The target was the H/ACA RNA-protein complex protein Gar1 from a Candidatus Bathyarchaeota archaeon.

Target sequence: MMRKSSIPDKSYSLRKLGKILHVSETTKNIIVKADFAPRIGSKVFDGEEGEIGVVFDVIGPVNSPYISVKPSSPYFKKNPGRILFVLEKKVKKFR

Starting antibody Fv, numbered sequentially along its heavy (H:) and light (L:) chains: VH: QITLKESGPTLVKPTQTLTLTCTFSGFSLDTDNIGLSWIRQPPGKALEWLASILEYDVKTYNPSLKSRLTVTKDTSKNQVVLTMTNMDPVDTATYYCARIASLYGDYWGQGTLVTVSS VL: DIQMTQSPSSLSTSVGDRVTITCRASQDIDDRLAWYQQKPGKAPKLLIYDATSLQSGVASRFSGSGSGTDFTFTISSLQPEDVATYFCQQIFSFPRTFGQGTKLEIK

Co-folded model of the target and the binder:
């Protein structure tokens, strides 16, 4: 039986995270409504400003969480309704 | 079969705006995990990343140059355009565009030397 | 920003010799490092990705090792066509940063 070449896909890709809801008064983090739970520490992007922060915390149900994003820049657009993206490792299913 | 080619002026005067076009073939920027980067290399010096265009038209820029850089794409022409304002002699370099697949530059153009001088 | 410090800056050695080039990151970048070869007048060519993985179509004499902050690129037996400058690049975060390169020559 021939040996199968199987190299794990360590690919990273952008995924739509969700819309900005507001800024937390307590933490000053950006609160985003999502439909999945990203990994804490994942890089977060705005379409025009590029990398704007990291996933700091994931709050609530895993299929409908709120995401706390810690900003990494003193300037960033926090307008409610803006869509943010997360850069995550994409795991390919291999059968 | 994947190719990229940089085109634009080779001589620019200080304060002018540089516009470079990357024309590519053999792939699409609408493909998952595929993006395009602009990188420059001053003569005899290290490579410096300038900007990338990623999935969903997400753009990211070298923060030291962000106020001077704009990247746009035209998928109907298989082109990405880099604009760099307020050119200075220190910006003299070979400018490359490269496809990034899973974040790695797996195909590069041949590069174009841009000289900035009075 | 993550600084990539490469050593040596240049290296002159004989065909058949083992070549070792190092790259050090200013912070932990996991395994998110690439090695490129650049011949004079040509664009860089990807050799190694994810620190240790050989790109398709690249000769097996090239290898990479390391993780975290310390990385090594090795040519097991130097060939005449390997005369080039070699760069590391981190892809852990933006901005992307490169080592300053190692110019490899044959005596």
């Amino acid at each position: 039986m021939m040996r199968k070449s199987s190299i794990p896909d360590k690919s990273y890709s952008l995924r739509k995270l969700g819309k900005i809801l507001h800024v937390s008064e307590t933490t000053k983090n950006i609160i985003v409504k999502a439909d999945f739970a990203p990994r804490i520490g994942s890089k977060v992007f705005d379409g025009e400003e590029g990398e704007i922060g990291v996933v700091f915390d994931v709050i609530g149900p895993v299929n409908s969480p709120y995401i706390s994003v810690k900003p990494s820049s003193p300037y960033f657009k926090k307008n409610p309704g803006r869509i943010l993206f997360v850069l995550e490792k994409k795991v390919k299913k291999f059968r | 079969q994947i190719t990229l080619k940089e085109s634009g002026p080779t001589l620019v005067k200080p304060t002018q705006t540089l516009t470079l076009t990357c024309t590519f073939s053999g792939f699409s920027l609408d493909t998952d995990n595929i993006g395009l980067s602009w990188i420059r290399q001053p003569p005899g010096k290290a490579l410096e990343w300038l900007a990338s265009i990623l999935e969903y038209d997400v753009k990211t820029y070298n923060p030291s140059l962000k106020s001077r850089l704009t990247v746009t794409k035209d998928t109907s022409k298989n082109q990405v355009v880099l604009t760099m304002t307020n050119m200075d002699p220190v910006d003299t370099a070979t400018y490359y565009c490269a496809r990034i697949a899973s974040l790695y530059g797996d195909y590069w153009g041949q590069g174009t030397l841009v000289t900035v001088s009075s | 920003d993550i600084q990539m410090t490469q050593s040596p800056s240049s290296l002159s050695t004989s065909v058949g010799d083992r070549v070792t080039i190092t790259c050090r990151a200013s912070q932990d970048i996991d395994d998110r490092l690439a090695w490129y070869q650049q011949k004079p007048g040509k664009a860089p060519k990807l050799l190694i990705y994810d620190a240790t993985s050989l790109q398709s179509g690249v000769a097996s004499r090239f290898s990479g090792s390391g993780s975290g902050t310390d990385f090594t690129f090795t040519i097991s037996s130097l060939q005449p066509e390997d005369v080039a400058t070699y760069f590391c690049q981190q892809i852990f975060s933006f901005p992307r940063t490169f080592g300053q390169g190692t110019k490899l020559e044959i005596k």

All structures and effects on binding described here came from computation, not laboratory measurement.

The first variant changed H:aspartate 32 to tryptophan and L:arginine 32 to isoleucine, and there was reason to expect weaker binding than with the starting design. H:Asp32, in CDR-H1, had no consistent partner, while L:Arg32, in CDR-L1, rested against target Tyr12. Arginine can lay its flat, charged end against an aromatic ring, which isoleucine cannot imitate. However, the variant could not be placed reliably on the target, and either replacement may have been responsible. The starting design remained the current lead.

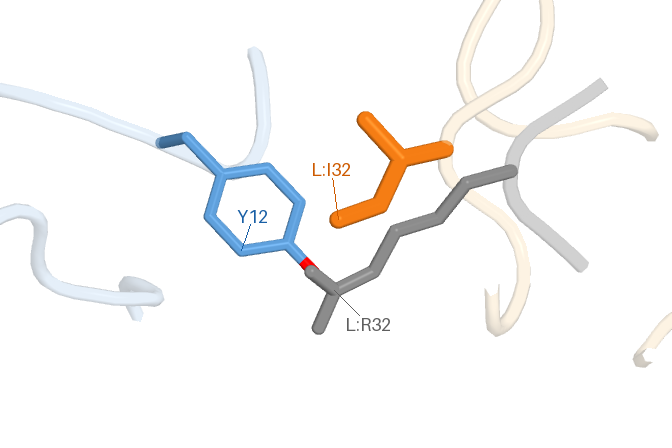
L:arginine 32 to isoleucine beside target Tyr12, with the old side chain in gray, the new one in orange and the target in blue. Here and below, any dashes link polar atoms that lie close in one sampled model; the description keeps to bonds found in a majority of the models.

Against the current lead, changing H:lysine 59 to tyrosine likely lost on predicted binding. In CDR-H2, H:Lys59 made backbone-to-backbone hydrogen bonds with target Gly47 and Gly50, and a salt bridge with target Glu48. Tyrosine retains the backbone groups but gives up the charge, and its stiff ring may have suited this acidic loop less well. No dependable bound structure emerged, and the lysine was kept.

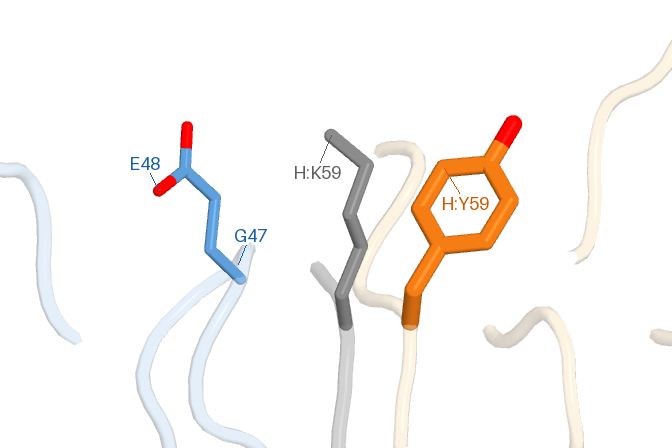
H:lysine 59 to tyrosine, with target Gly47 and Glu48.

The variant changing H:tyrosine 56 to lysine and H:leucine 103 to tryptophan was predicted to be far less able to bind. H:Tyr56, in CDR-H2, lay against target Leu14, Lys16 and Phe85, while H:Leu103, in CDR-H3, met target Tyr12 and Leu87. Lysine would bring a charge to a largely nonpolar patch beside another lysine, and tryptophan might crowd the leucine's space. Both explanations were inferences, since the variant's position was uncertain. Neither replacement was retained.

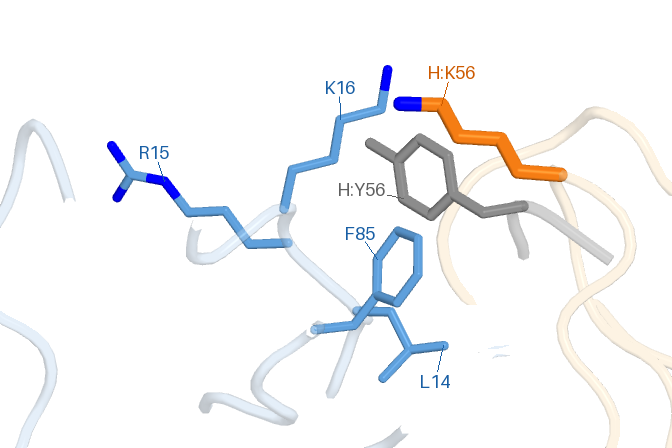
H:tyrosine 56 to lysine, overlaid on the earlier design's pose, with target Leu14, Arg15, Lys16 and Phe85.

There was reason to expect that changing H:threonine 60 to asparagine made binding much stronger. This CDR-H2 threonine had only grazed target Phe45, Gly50 and Glu51. Asparagine settled against Phe45 and Gly50 and hydrogen-bonded to the backbone of Glu51. Its amide reaches farther than threonine's hydroxyl, which probably let it close the gap.

Elsewhere, H:Asn33 gained packing against target Ser13, H:Asp106 against target Ile7 and L:Phe92 against target Lys43, while H:Ser102 let go of target Ser11. A single replacement had thus adjusted contacts well beyond its own loop. This variant became the current lead.

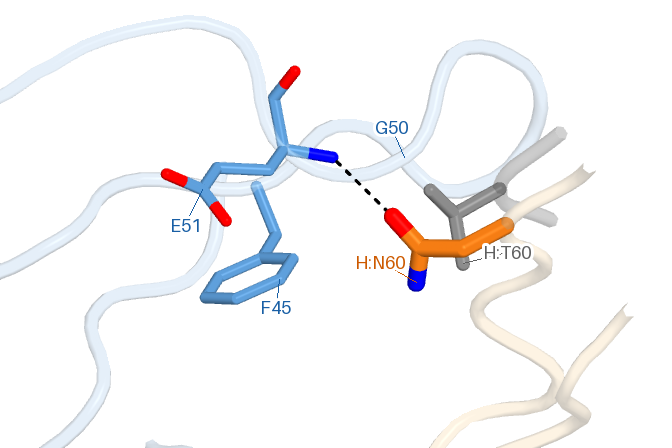
H:threonine 60 to asparagine, with target Phe45, Gly50 and Glu51.

Changing L:phenylalanine 92 to tyrosine likely tied with the current lead on predicted binding. Either residue at this CDR-L3 position leaned on target Lys43 and hydrogen-bonded to it through the binder's backbone, so the added hydroxyl apparently offered nothing new. H:Asp106 and L:Tyr49 lost contact with target Ile7 at no evident net cost. The phenylalanine stayed.

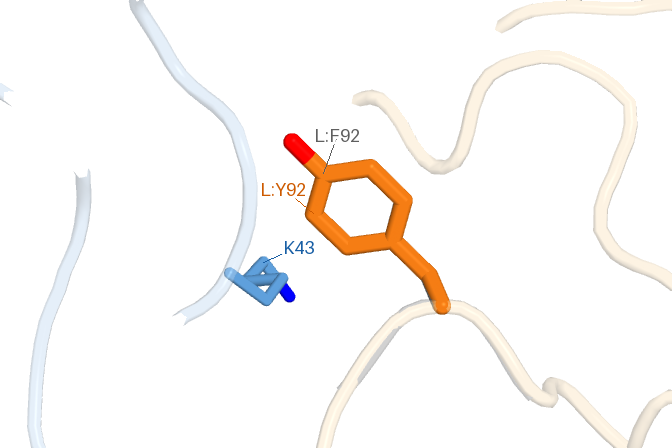
L:phenylalanine 92 to tyrosine beside target Lys43, with the old binder overlaid on the new pose.

Changing H:tyrosine 56 to glutamate and L:tyrosine 49 to glutamine was predicted to leave the antibody far less able to bind. H:Tyr56 had covered target Leu14, Lys16 and Phe85, and the framework residue L:Tyr49 had touched target Ile7 and Lys10. Glutamate might seem a natural partner for Lys16, but both replacements traded broad aromatic surfaces for smaller polar groups, plausibly sacrificing packing. The prediction gave no trustworthy arrangement, and the pair was dropped.

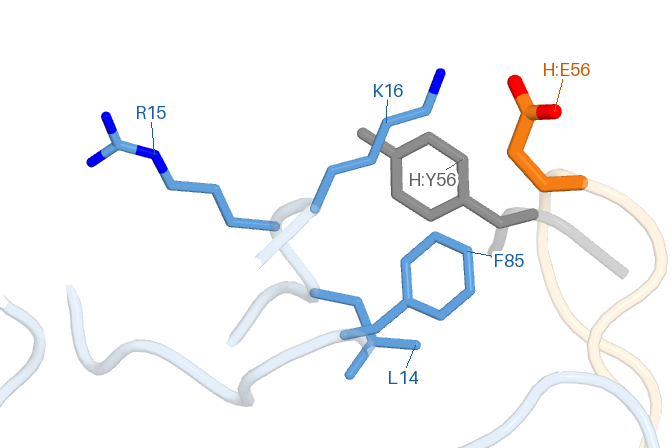
H:tyrosine 56 to glutamate, overlaid on the earlier design's pose, with target Leu14, Arg15, Lys16 and Phe85.

Changing H:alanine 101 to phenylalanine was expected to make binding stronger. In CDR-H3, the alanine had contacted target Ile7, whereas the new ring met target Pro8. Aromatic rings often pack well against proline. H:Ser102 also regained contact with target Ser11, and L:Asp31 formed a salt bridge with target Lys10, while H:Asp106 and L:Tyr49 left Ile7. The benefit may have come from this wider rearrangement as much as from the ring itself. The variant became the current lead, carrying H:Asn60 with it.

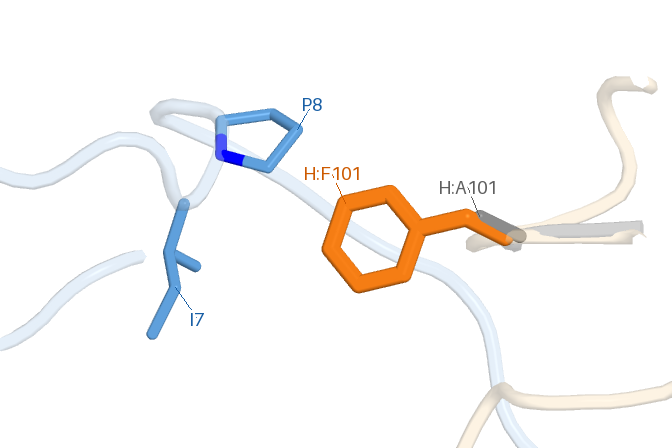
H:alanine 101 to phenylalanine, with target Ile7 and Pro8.

Against the current lead, changing L:arginine 32 to lysine and L:phenylalanine 94 to isoleucine likely lost heavily on predicted binding. L:Arg32 had both packed against and hydrogen-bonded to target Tyr12. L:Phe94, in CDR-L3, had lain against target Phe45 and Glu51, with a backbone hydrogen bond to the latter. The replacements preserved charge and hydrophobicity respectively, but each removed a flat group beside a target ring, suggesting that shape mattered. Without a reliable complex, that remained conjecture, and both were discarded.

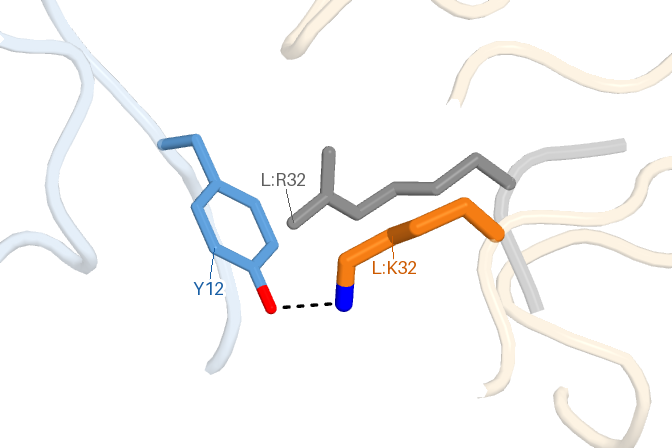
L:arginine 32 to lysine, with target Tyr12.

The variant changing H:valine 58 to asparagine and H:serine 102 to asparagine was modelled as far less able to bind. H:Val58, in CDR-H2, had nestled among target Leu14, Phe45, Gly47 and Phe85. Asparagine kept Leu14 and Phe45 and hydrogen-bonded to the backbone of target Asp46, but lost the others. In CDR-H3, H:Asn102 kept serine's hydrogen bond to the backbone of target Tyr12, also bonded to that of Lys10, and touched Ile7 instead of Ser11.

The binder shifted as well. H:Phe101 reached target Ile7 and L:Asp50 hydrogen-bonded to target Tyr12, but H:Glu55 and H:Tyr56 lost some packing, the salt bridge between H:Lys59 and target Glu48 broke, and L:Arg32 approached the like charge of target Lys89. The new hydrogen bonds apparently could not offset poorer packing and charge pairing, and the variant was set aside.

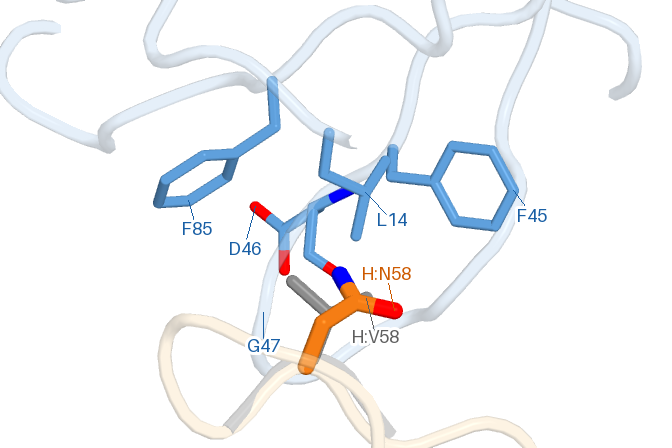
H:valine 58 to asparagine, with target Leu14, Phe45, Asp46, Gly47 and Phe85.

There was reason to expect that changing L:aspartate 31 to tryptophan and L:phenylalanine 94 to asparagine made binding much weaker. The first removed the CDR-L1 charge that paired with target Lys10, and the second removed the ring beside target Phe45 and Glu51. Either loss could have mattered, but the variant found no convincing placement from which to judge. The current lead was unchanged.

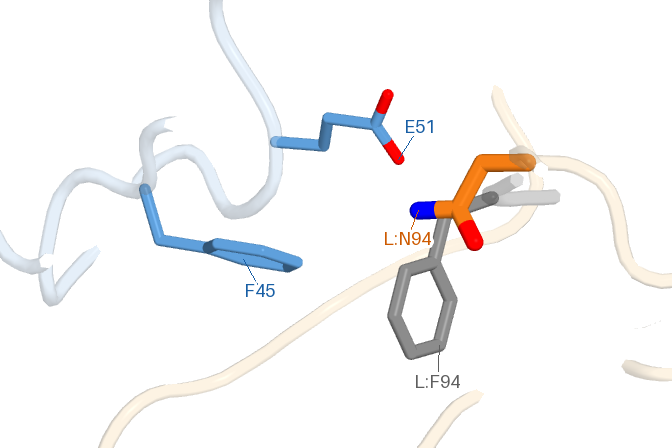
L:phenylalanine 94 to asparagine, with target Phe45 and Glu51.

Changing H:tyrosine 56 to isoleucine and H:serine 102 to phenylalanine likely fell far behind the current lead on predicted binding. Isoleucine is hydrophobic, but may have been too short to span target Leu14, Lys16 and Phe85 as tyrosine had. Phenylalanine added bulk beside target Ser11 and lacked serine's hydroxyl for bonding to the backbone of target Tyr12. The new contacts could not be established, and neither replacement went forward.

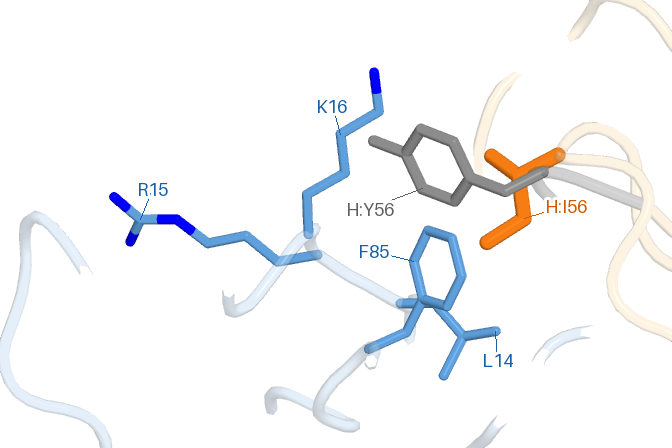
H:tyrosine 56 to isoleucine, overlaid on the earlier design's pose, with target Leu14, Arg15, Lys16 and Phe85.

The variant changing H:asparagine 33 to glycine and H:glycine 105 to alanine was predicted to be better able to bind. H:Asn33, in CDR-H1, had pressed against target Ser13, whereas glycine only brushed Tyr12 and Ser13. Neither H:Gly105 nor H:Ala105, in CDR-H3, made lasting contact. The contacts therefore did not explain the gain, although adding or removing glycine can alter a loop's preferred shape. Both replacements entered the current lead.

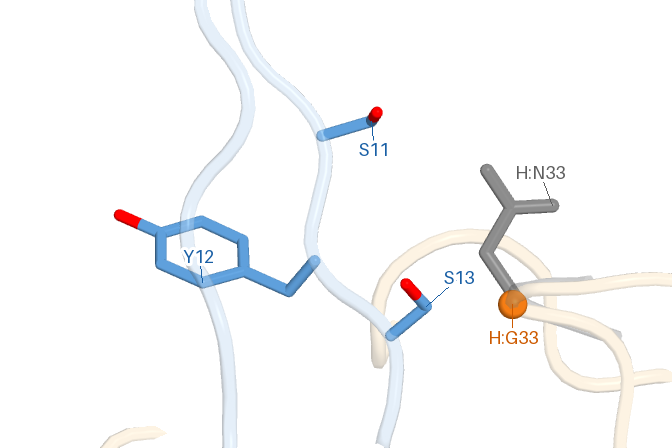
H:asparagine 33 to glycine, with target Ser11, Tyr12 and Ser13.

Changing H:aspartate 32 to proline was expected to make binding neither stronger nor weaker. By now H:Asp32 formed a salt bridge with target Lys90, which proline gave up for a glancing contact with target Ser13. Perhaps competition from water made that bridge worth little, or proline's rigidity compensated for its loss. The aspartate was kept.

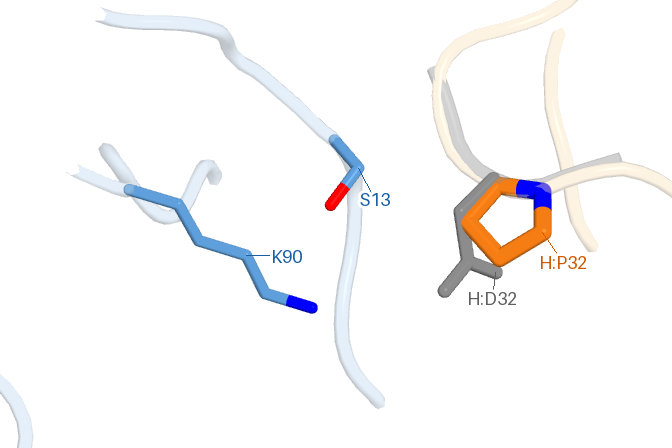
H:aspartate 32 to proline, with target Ser13 and Lys90.

Against the current lead, changing L:phenylalanine 92 to tryptophan and L:arginine 96 to leucine likely won on predicted binding. Both sat in CDR-L3. L:Trp92 preserved the packing and backbone hydrogen bond with target Lys43, and neither L:Arg96 nor L:Leu96 consistently touched the target. H:Ser102 moved its packing from target Ser11 to Tyr12, while H:Leu103 lost target Tyr12 and Leu87. A larger ring may have covered the lysine better, or removing the arginine may have resettled neighboring loops, but neither effect was isolated. The pair was carried forward.

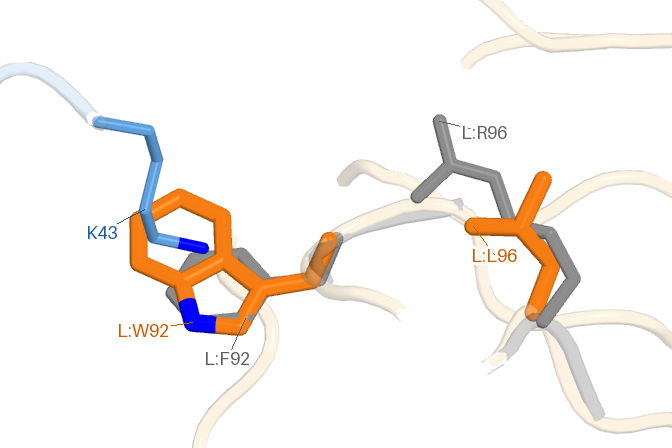
L:phenylalanine 92 to tryptophan and L:arginine 96 to leucine, with target Lys43.

Changing H:tyrosine 56 to arginine and L:tyrosine 49 to phenylalanine was predicted to leave the antibody far less able to bind. In the current lead, H:Tyr56 rested on target Leu14, Arg15 and Phe85. Arginine hydrogen-bonded to the backbone of Leu14 but packed only against Phe85. L:Phe49 touched target Pro8, where its predecessor had no stable contact. Lost packing and a positive charge near target Arg15 and Lys16 offered a plausible explanation, though the light-chain replacement could have contributed. Both were rejected.

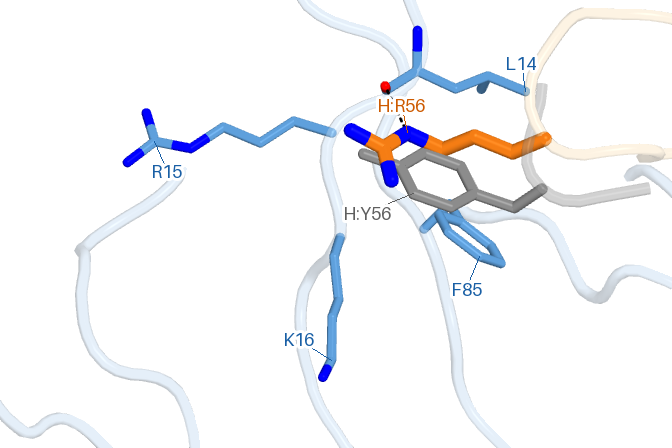
H:tyrosine 56 to arginine, with target Leu14, Arg15, Lys16 and Phe85.

The best design overall carried H:Gly33, H:Asn60, H:Phe101, H:Ala105, L:Trp92 and L:Leu96. It was predicted to bind far better than the starting antibody, with a confidently modelled interface.

Final sequence: VH: QITLKESGPTLVKPTQTLTLTCTFSGFSLDTDGIGLSWIRQPPGKALEWLASILEYDVKNYNPSLKSRLTVTKDTSKNQVVLTMTNMDPVDTATYYCARIFSLYADYWGQGTLVTVSS VL: DIQMTQSPSSLSTSVGDRVTITCRASQDIDDRLAWYQQKPGKAPKLLIYDATSLQSGVASRFSGSGSGTDFTFTISSLQPEDVATYFCQQIWSFPLTFGQGTKLEIK

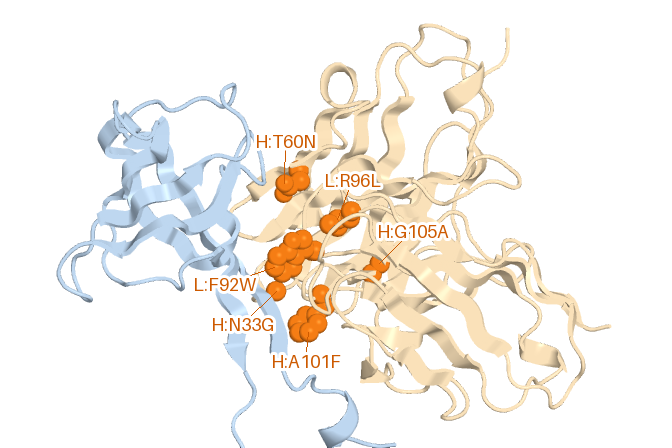
The whole final complex, with the target in pale blue, the binder in pale orange and side chains that differ from the start as orange spheres.

Taken together, the predictions favored a binder that covered target Leu14, Phe45 and Phe85 with an aromatic H:Tyr56, a compact nonpolar H:Val58 and an aromatic L:Phe94. Along the target's acidic loop, they favored the positive H:Lys59, with its backbone hydrogen bonds, and especially the amide of H:Asn60, which reached the backbone of Glu51. Near target residues 8 to 12, the preferred design offered a ring at H:Phe101, a small hydrogen-bonding H:Ser102, an acidic L:Asp31 for Lys10 and L:Arg32 against Tyr12. An aromatic residue such as L:Trp92 suited target Lys43.

The changes to avoid were swapping H:Lys59 for tyrosine and, on the evidence of paired replacements only, removing the rings of H:Tyr56 or L:Phe94, replacing L:Arg32, making H:Val58 polar or enlarging H:Ser102. In these predictions, a new hydrogen bond accompanied a gain when packing improved with it, but did not rescue variants that gave up packing on the target's nonpolar patch.